Tuning a minibinder against MsrB

A tryptophan sits at one end of the binding site on MsrB, a peptide methionine sulfoxide reductase from Hyphomicrobiales. From there, the site spreads over several loops and strands. The changes in binding described here come from computation rather than experiment, as do the structures.

Target sequence: MPNPAPSPAAEGHGDAKVVKSESEWRSCLTPEQFRITREHGTERAFTGPYWDEKRAGLYSCVACGTPLFRSEAKYDSGTGWPSFFAPISPDSVVTHEDTSHGMRRIEVRCASCESHLGHVFPDGPAPTGLRFCLNGTALKLAPDDGDTRGA

Starting binder: PGPPTLSEKENRKRLKKRKKYFERVYKKAEKALDDEDDDDKKKKLKAMMREAKKEIAFYERLLKYYAR

This is the structural model for those sequences.
Amino acid sequence: MPNPAPSPAAEGHGDAKVVKSESEWRSCLTPEQFRITREHGTERAFTGPYWDEKRAGLYSCVACGTPLFRSEAKYDSGTGWPSFFAPISPDSVVTHEDTSHGMRRIEVRCASCESHLGHVFPDGPAPTGLRFCLNGTALKLAPDDGDTRGA
Amino acid sequence: PGPPTLSEKENRKRLKKRKKYFERVYKKAEKALDDEDDDDKKKKLKAMMREAKKEIAFYERLLKYYAR
Repeated sequence: MPNPAPSPAAEGHGDAKVVKSESEWRSCLTPEQFRITREHGTERAFTGPYWDEKRAGLYSCVACGTPLFRSEAKYDSGTGWPSFFAPISPDSVVTHEDTSHGMRRIEVRCASCESHLGHVFPDGPAPTGLRFCLNGTALKLAPDDGDTRGA
Repeated sequence: PGPPTLSEKENRKRLKKRKKYFERVYKKAEKALDDEDDDDKKKKLKAMMREAKKEIAFYERLLKYYAR
């Protein structure tokens, strides 16, 4: 199926998208990162990074480094995946219909490089009511205290 | 990842409520802009309106996924 056309309003940035060939992506991502971000894979619940992460910081796209979520929007959803009630900006992500696996869900991708991140559900907490339920493997945390070694 | 946890009817209700919230934010900023003379304050109000429009568009897109 063709991708839905980008929203005309999604032109709010003007910055160039990050575009790489498949081989270029394979060279800069681990196999699991590639499977998730480029092949629309999903890590098993409670097995990936960040589902129980509490440090303050910035979560960026693991593939292109674009800032996506702040720790202040992160919450424990009990699902075994890192969950956020909002991205940094509505422009930081794009959505697509996803009917795979016999479910109708709304896929979330990085707006800059189109990497698959996960899904968004309107069953989240205040203030937004949204749950961005993401693969931790698709993200990279930069802690606010400057420690970047941990997941 | 994972399945949805709420019915589509409940999902639509929650999304509509949030969209209306931003419609009110937009209208409130628009009215304040009518009364504002300071250029810096006008720029902030216009930015609020632009951001509210992005949120409205985002919620409209989500609502389309739950339309029947």

The 68-residue binder began with its N-terminal loop beside the target's Trp81, its first helix by the loop around Pro122, and its second helix across the strands carrying Thr95 and Ile106. Each mutant was built on the best design so far, the template, and compared with it. All replacements were in the binder.

Mutant 1. L6N, in the N-terminal loop, was expected to hurt. Leu6 had rested against the target's Asp123, whereas asparagine only grazed it. The polar amide apparently gained nothing to make up for the lost packing, and leucine stayed.

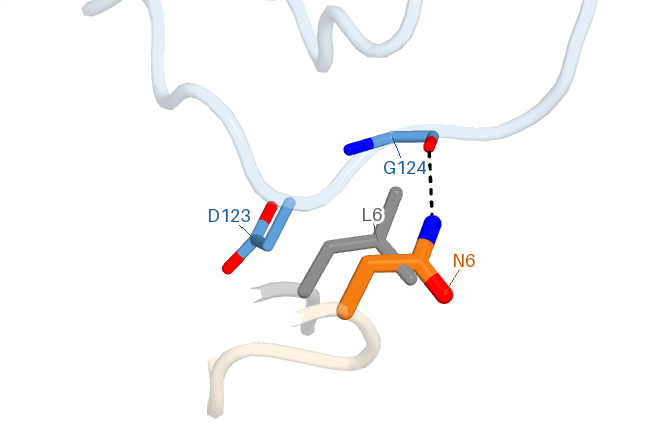
L6N near the target's Asp123 and Gly124, with the old binder overlaid on the new pose, the old side chain gray, the new one orange and target residues blue. In every panel, a dashed line is a polar contact in that particular model; the text follows the consensus of the predictions, so the two can differ.

Mutant 2. With R14K, in the first helix, predicted binding was reduced. Arg14 had hydrogen-bonded to the target's backbone at Pro122 and Gly124 and leaned on Asp123. Lysine could not be placed with confidence. It preserved the charge, but perhaps could not bridge those backbone sites as arginine's broad tip had.

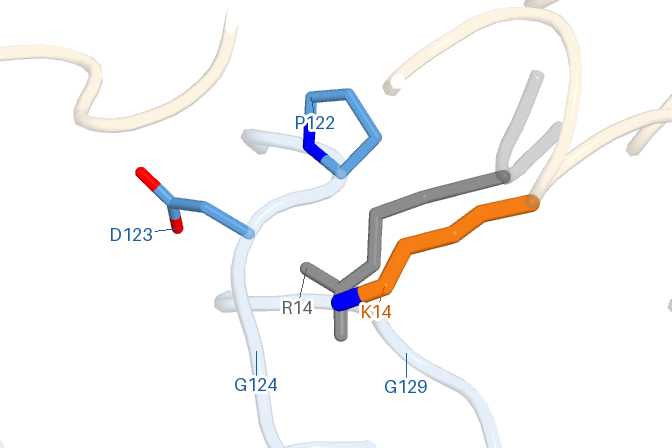
R14K beside the target's Pro122, Asp123, Gly124 and Gly129.

Mutant 3. P3Y, in the N-terminal loop, was expected to help. Pro3 had only skimmed the target's Met103, Phe121 and Arg131. Tyr3 packed against Met103 and hydrogen-bonded through its backbone to Arg131, while the binder's Pro1 gained contacts with the target's His119 and Asn135. The whole loop seemed better seated, and this mutant became the template.

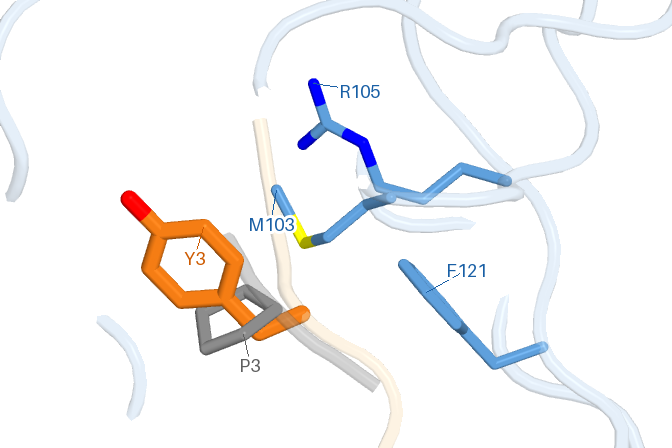
P3Y with the target's Met103, Arg105 and Phe121.

Mutant 4. Y66R, late in the second helix, made the modelled interaction much weaker. Tyr66 had covered the target's Ile106 and Pro122, but no reliable position emerged for arginine. A flexible, charged chain was probably a poor match for that nonpolar patch, so tyrosine remained.

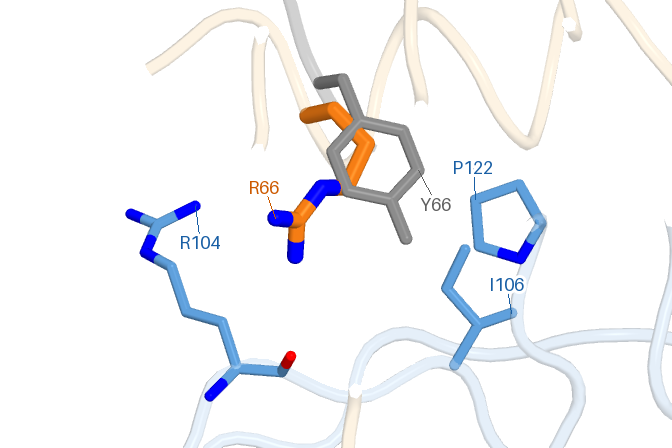
Y66R near the target's Arg104, Ile106 and Pro122.

Mutant 5. The predicted effect of G2H was negative. Gly2 had made a backbone hydrogen bond to the target's Arg105. Histidine lost it and packed on the target's Trp81, while the binder's Pro1 lost contact with Gly118, His119 and Cys133. The added bulk likely pushed the loop's tip out of place, and glycine was kept.

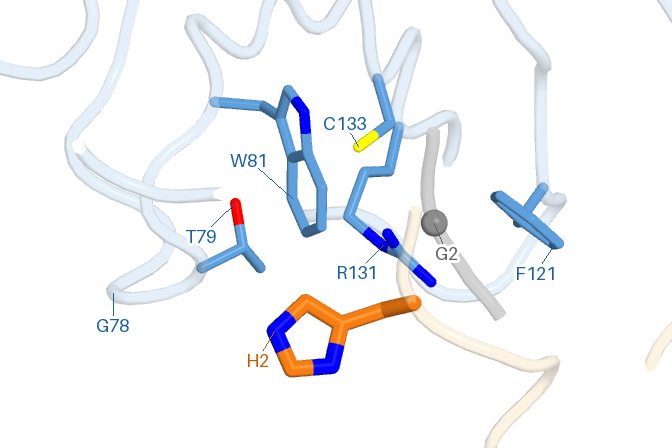
G2H among the target's Gly78, Thr79, Trp81, Phe121, Arg131 and Cys133.

Mutant 6. N11Y/Y65M, one replacement in each helix, greatly improved predicted binding. Asn11 had packed only on the target's Pro122; Tyr11 also lay against Asp123 and hydrogen-bonded to it. Met65 gave up the old tyrosine's hydrogen bonds but still covered the target's Thr95, His96, Glu97 and Ile106. Elsewhere, the binder's Arg61 gained a bond to the target's Thr95, and Arg14 lost its bond to Pro122. Neither replacement could be credited alone, and both entered the template.

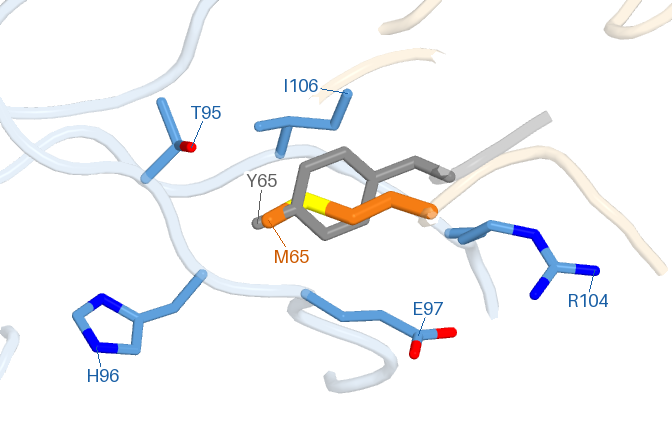
Y65M against the target's Thr95, His96, Glu97, Arg104 and Ile106.

Mutant 7. Predicted binding was much weaker with Y3T/Y66I. In the loop, Thr3 retained the contacts with the target's Met103 and Arg131 but missed Trp81, which Tyr3 now reached. In the second helix, Ile66 made no lasting contact where Tyr66 had packed on the target's Arg104 and Ile106. Shorter side chains may have lacked the reach, though the blame could not be divided. Both tyrosines stayed.

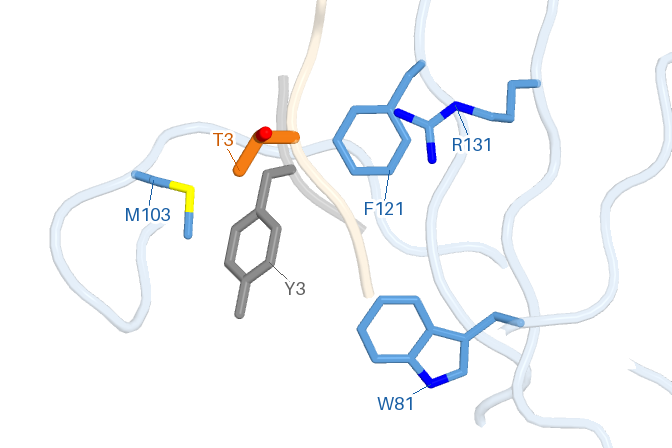
Y3T near the target's Trp81, Met103, Phe121 and Arg131.

Mutant 8. D34K left predicted binding essentially unchanged. Neither aspartate nor lysine at this first-helix position held any contact with the target, which probably explained why reversing the charge mattered so little. The template stood.

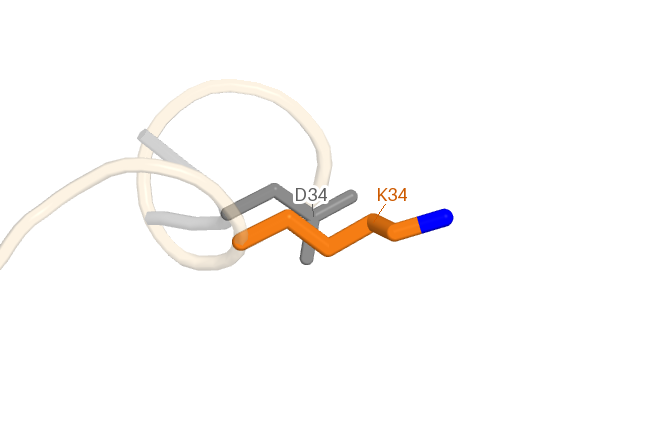
D34K, with no target residue close enough to draw.

Mutant 9. Y21E, also in the first helix, was expected to make little difference. Neither the ring nor the acid engaged the target consistently. Contacts elsewhere came and went, apparently balancing out, and the replacement was not adopted.

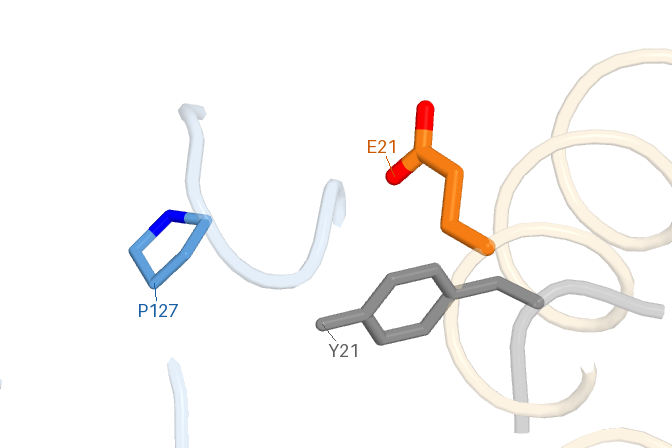
Y21E and the target's Pro127.

Mutant 10. The predicted effect of T5R, in the N-terminal loop, was neutral. Thr5 had hydrogen-bonded to the target's Asp123. Arginine lost those bonds but still packed there, and reached the backbone of the target's Ser77. It also lay against the target's Arg131, where repulsion between like charges may have offset any gain. Threonine stayed.

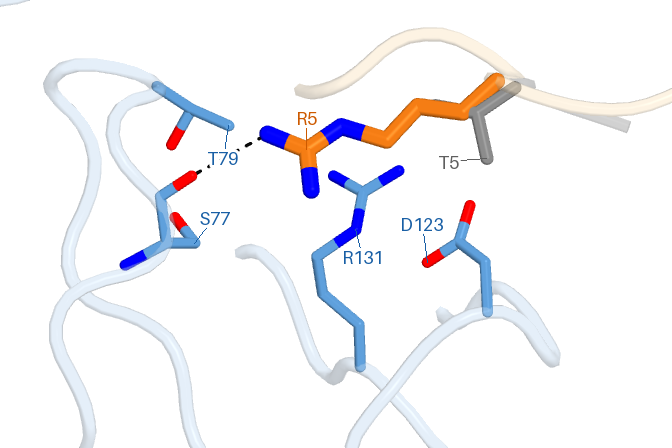
T5R with the target's Ser77, Thr79, Asp123 and Arg131.

Mutant 11. With M65L, the modelled interaction was about as strong as before. Leucine covered the same target residues as methionine, Thr95, His96, Glu97 and Ile106, and added a backbone hydrogen bond to Arg104. Either nonpolar chain seemed to serve, and the template kept methionine.

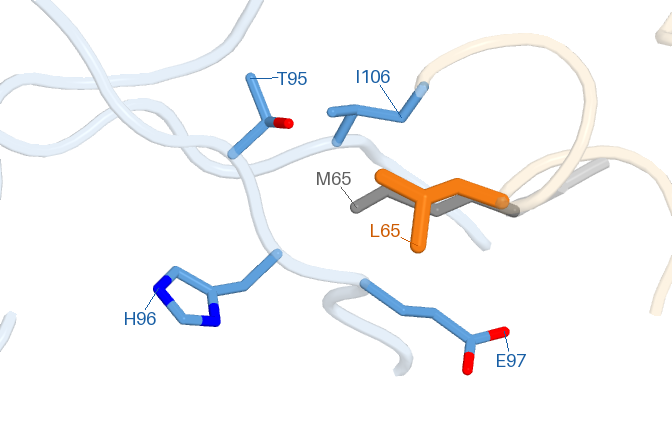
M65L against the target's Thr95, His96, Glu97 and Ile106.

Mutant 12. P1I, at the binder's very tip, was expected to hurt badly. Pro1 had nestled among the target's Thr42, Trp81, Gly118, Cys133, Leu134 and Asn135. Isoleucine kept all but Gly118 and added a backbone bond to Arg105, while the binder's distant Arg61 let go of the target's Thr95. These changes hardly explained so large a drop, though proline's compact ring may have fitted the pocket better. Proline was retained.

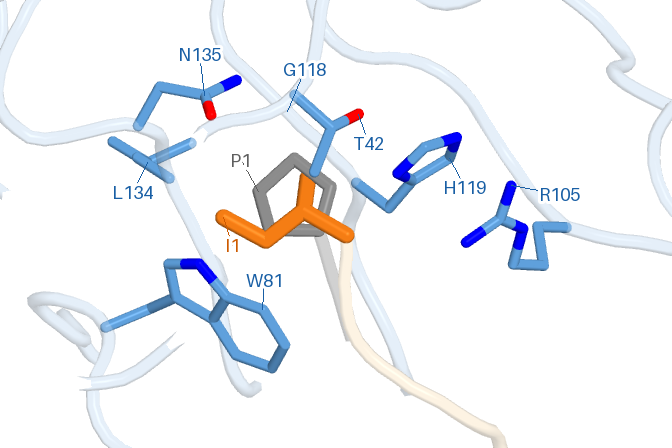
P1I among the target's Thr42, Trp81, Arg105, Gly118, His119, Leu134 and Asn135.

Mutant 13. P4Y sharply reduced predicted binding. Pro4 had packed against the target's Arg105 and Phe121. Tyrosine kept Phe121 but traded Arg105 for packing and a hydrogen bond at Arg104, against which the binder's Glu8 no longer packed. Proline may have been holding the loop in shape, and it stayed.

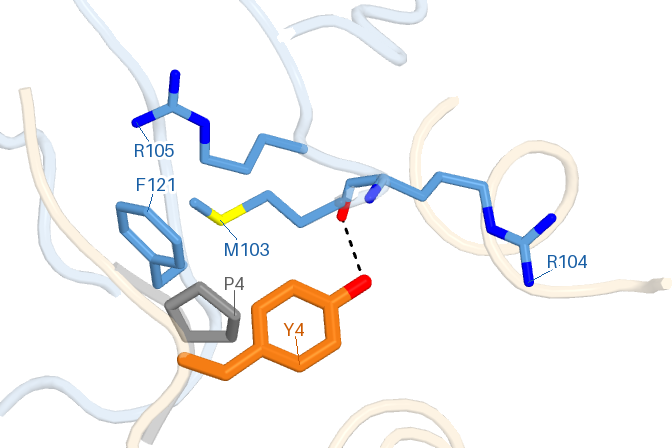
P4Y beside the target's Met103, Arg104, Arg105 and Phe121.

Mutant 14. With E55Y, in the second helix, the modelled interaction got stronger. Glu55 had packed only on the target's Pro90, while tyrosine spanned Pro90 and Thr128. The binder's Arg18, Phe58 and Tyr59 gained contacts, although Thr5 and Arg61 lost hydrogen bonds. A broad ring probably suited this uncharged patch better than a carboxylate did, and the mutant became the template.

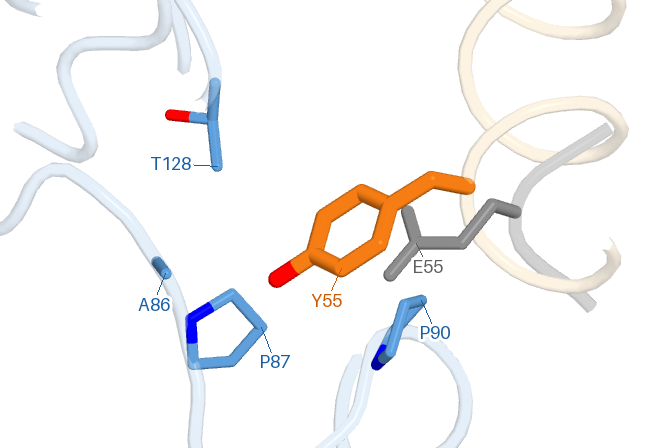
E55Y with the target's Ala86, Pro87, Pro90 and Thr128.

Mutant 15. Predicted binding held roughly steady with Y3H. Histidine preserved the packing on the target's Met103 and the backbone bond to Arg131, but lost Trp81. That suggested that reaching the tryptophan from this position was optional. Tyrosine remained.

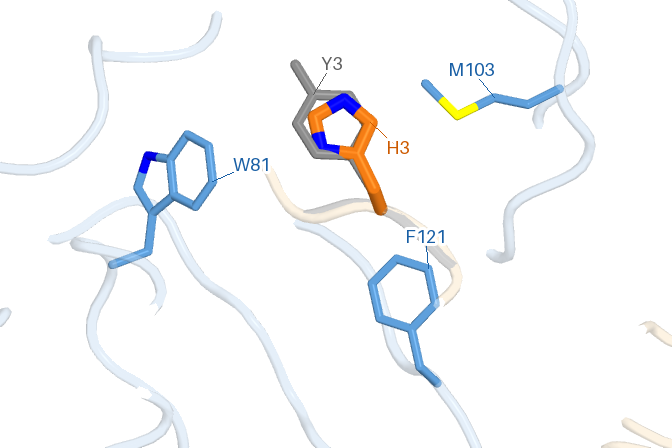
Y3H near the target's Trp81, Met103 and Phe121.

Mutant 16. Y11V/R14A, both in the first helix, had little predicted effect. Val11 kept the target's Pro122 but gave up Phe121 and Asp123. Arg14 by now only brushed the target, so alanine had little to lose. New packing by the binder's Leu6 on the target's Pro122 may have compensated, but the contacts did not fully explain the tolerance. The pair was not carried forward.

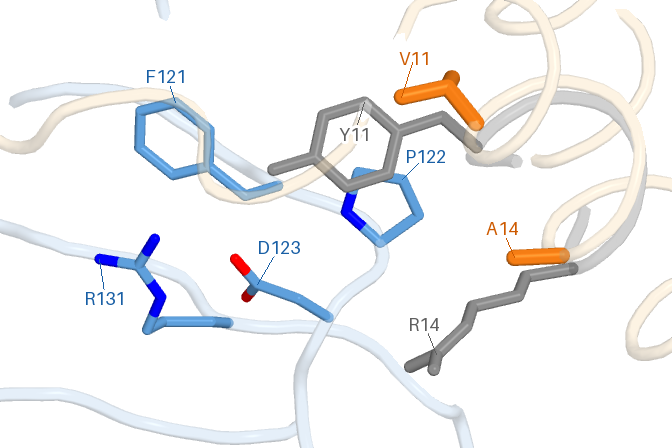
Y11V/R14A by the target's Phe121, Pro122, Asp123 and Arg131.

Mutant 17. E8D, early in the first helix, was expected neither to help nor to hurt. Aspartate formed the same salt bridge with the target's Arg104 as glutamate had, so the shorter acid apparently reached far enough. The template was unchanged.

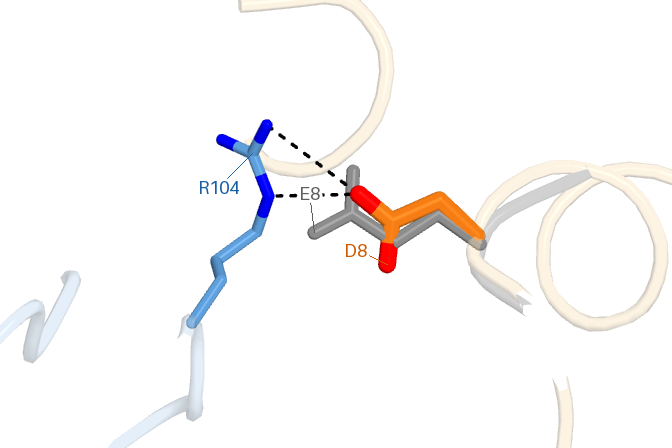
E8D and the target's Arg104.

The best design overall was mutant 14, carrying P3Y/N11Y/E55Y/Y65M. Its predicted binding was much stronger than that of the starting binder, and its interface was modelled with confidence.

Final binder: PGYPTLSEKEYRKRLKKRKKYFERVYKKAEKALDDEDDDDKKKKLKAMMREAKKYIAFYERLLKMYAR

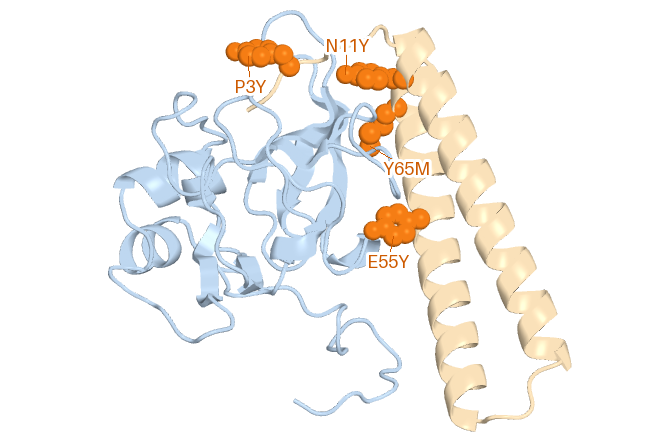
The final complex, with the target pale blue, the binder pale orange and the side chains that differ from the start as orange spheres.

In the binder's N-terminal loop, the predictions favored Pro1 in the pocket by the target's Trp81, a small Gly2, and Pro4 against the target's Phe121. Position 3 did well with tyrosine or histidine on the target's Met103, together with a backbone bond to Arg131.

Along the first helix, they favored keeping Leu6 just before it and accepted either acid at position 8, opposite the target's Arg104. Position 11 packed on the target's Pro122, as tyrosine or, alongside Ala14, as valine. Arginine beat lysine at 14 while it bonded to the target's backbone, but later seemed dispensable.

On the second helix, the predictions favored aromatic and nonpolar side chains: Tyr55 across the target's Pro90 and Thr128, methionine or leucine at 65 by Thr95, and Tyr66 over Ile106 and Pro122. The binder's Arg18, Lys54, Phe58, Tyr59 and Leu62 also carried the interface but were never varied. By these predictions, the things to avoid were swapping out Pro1 or Pro4 for a larger side chain, adding bulk at 2, and putting asparagine at 6 or arginine at 66.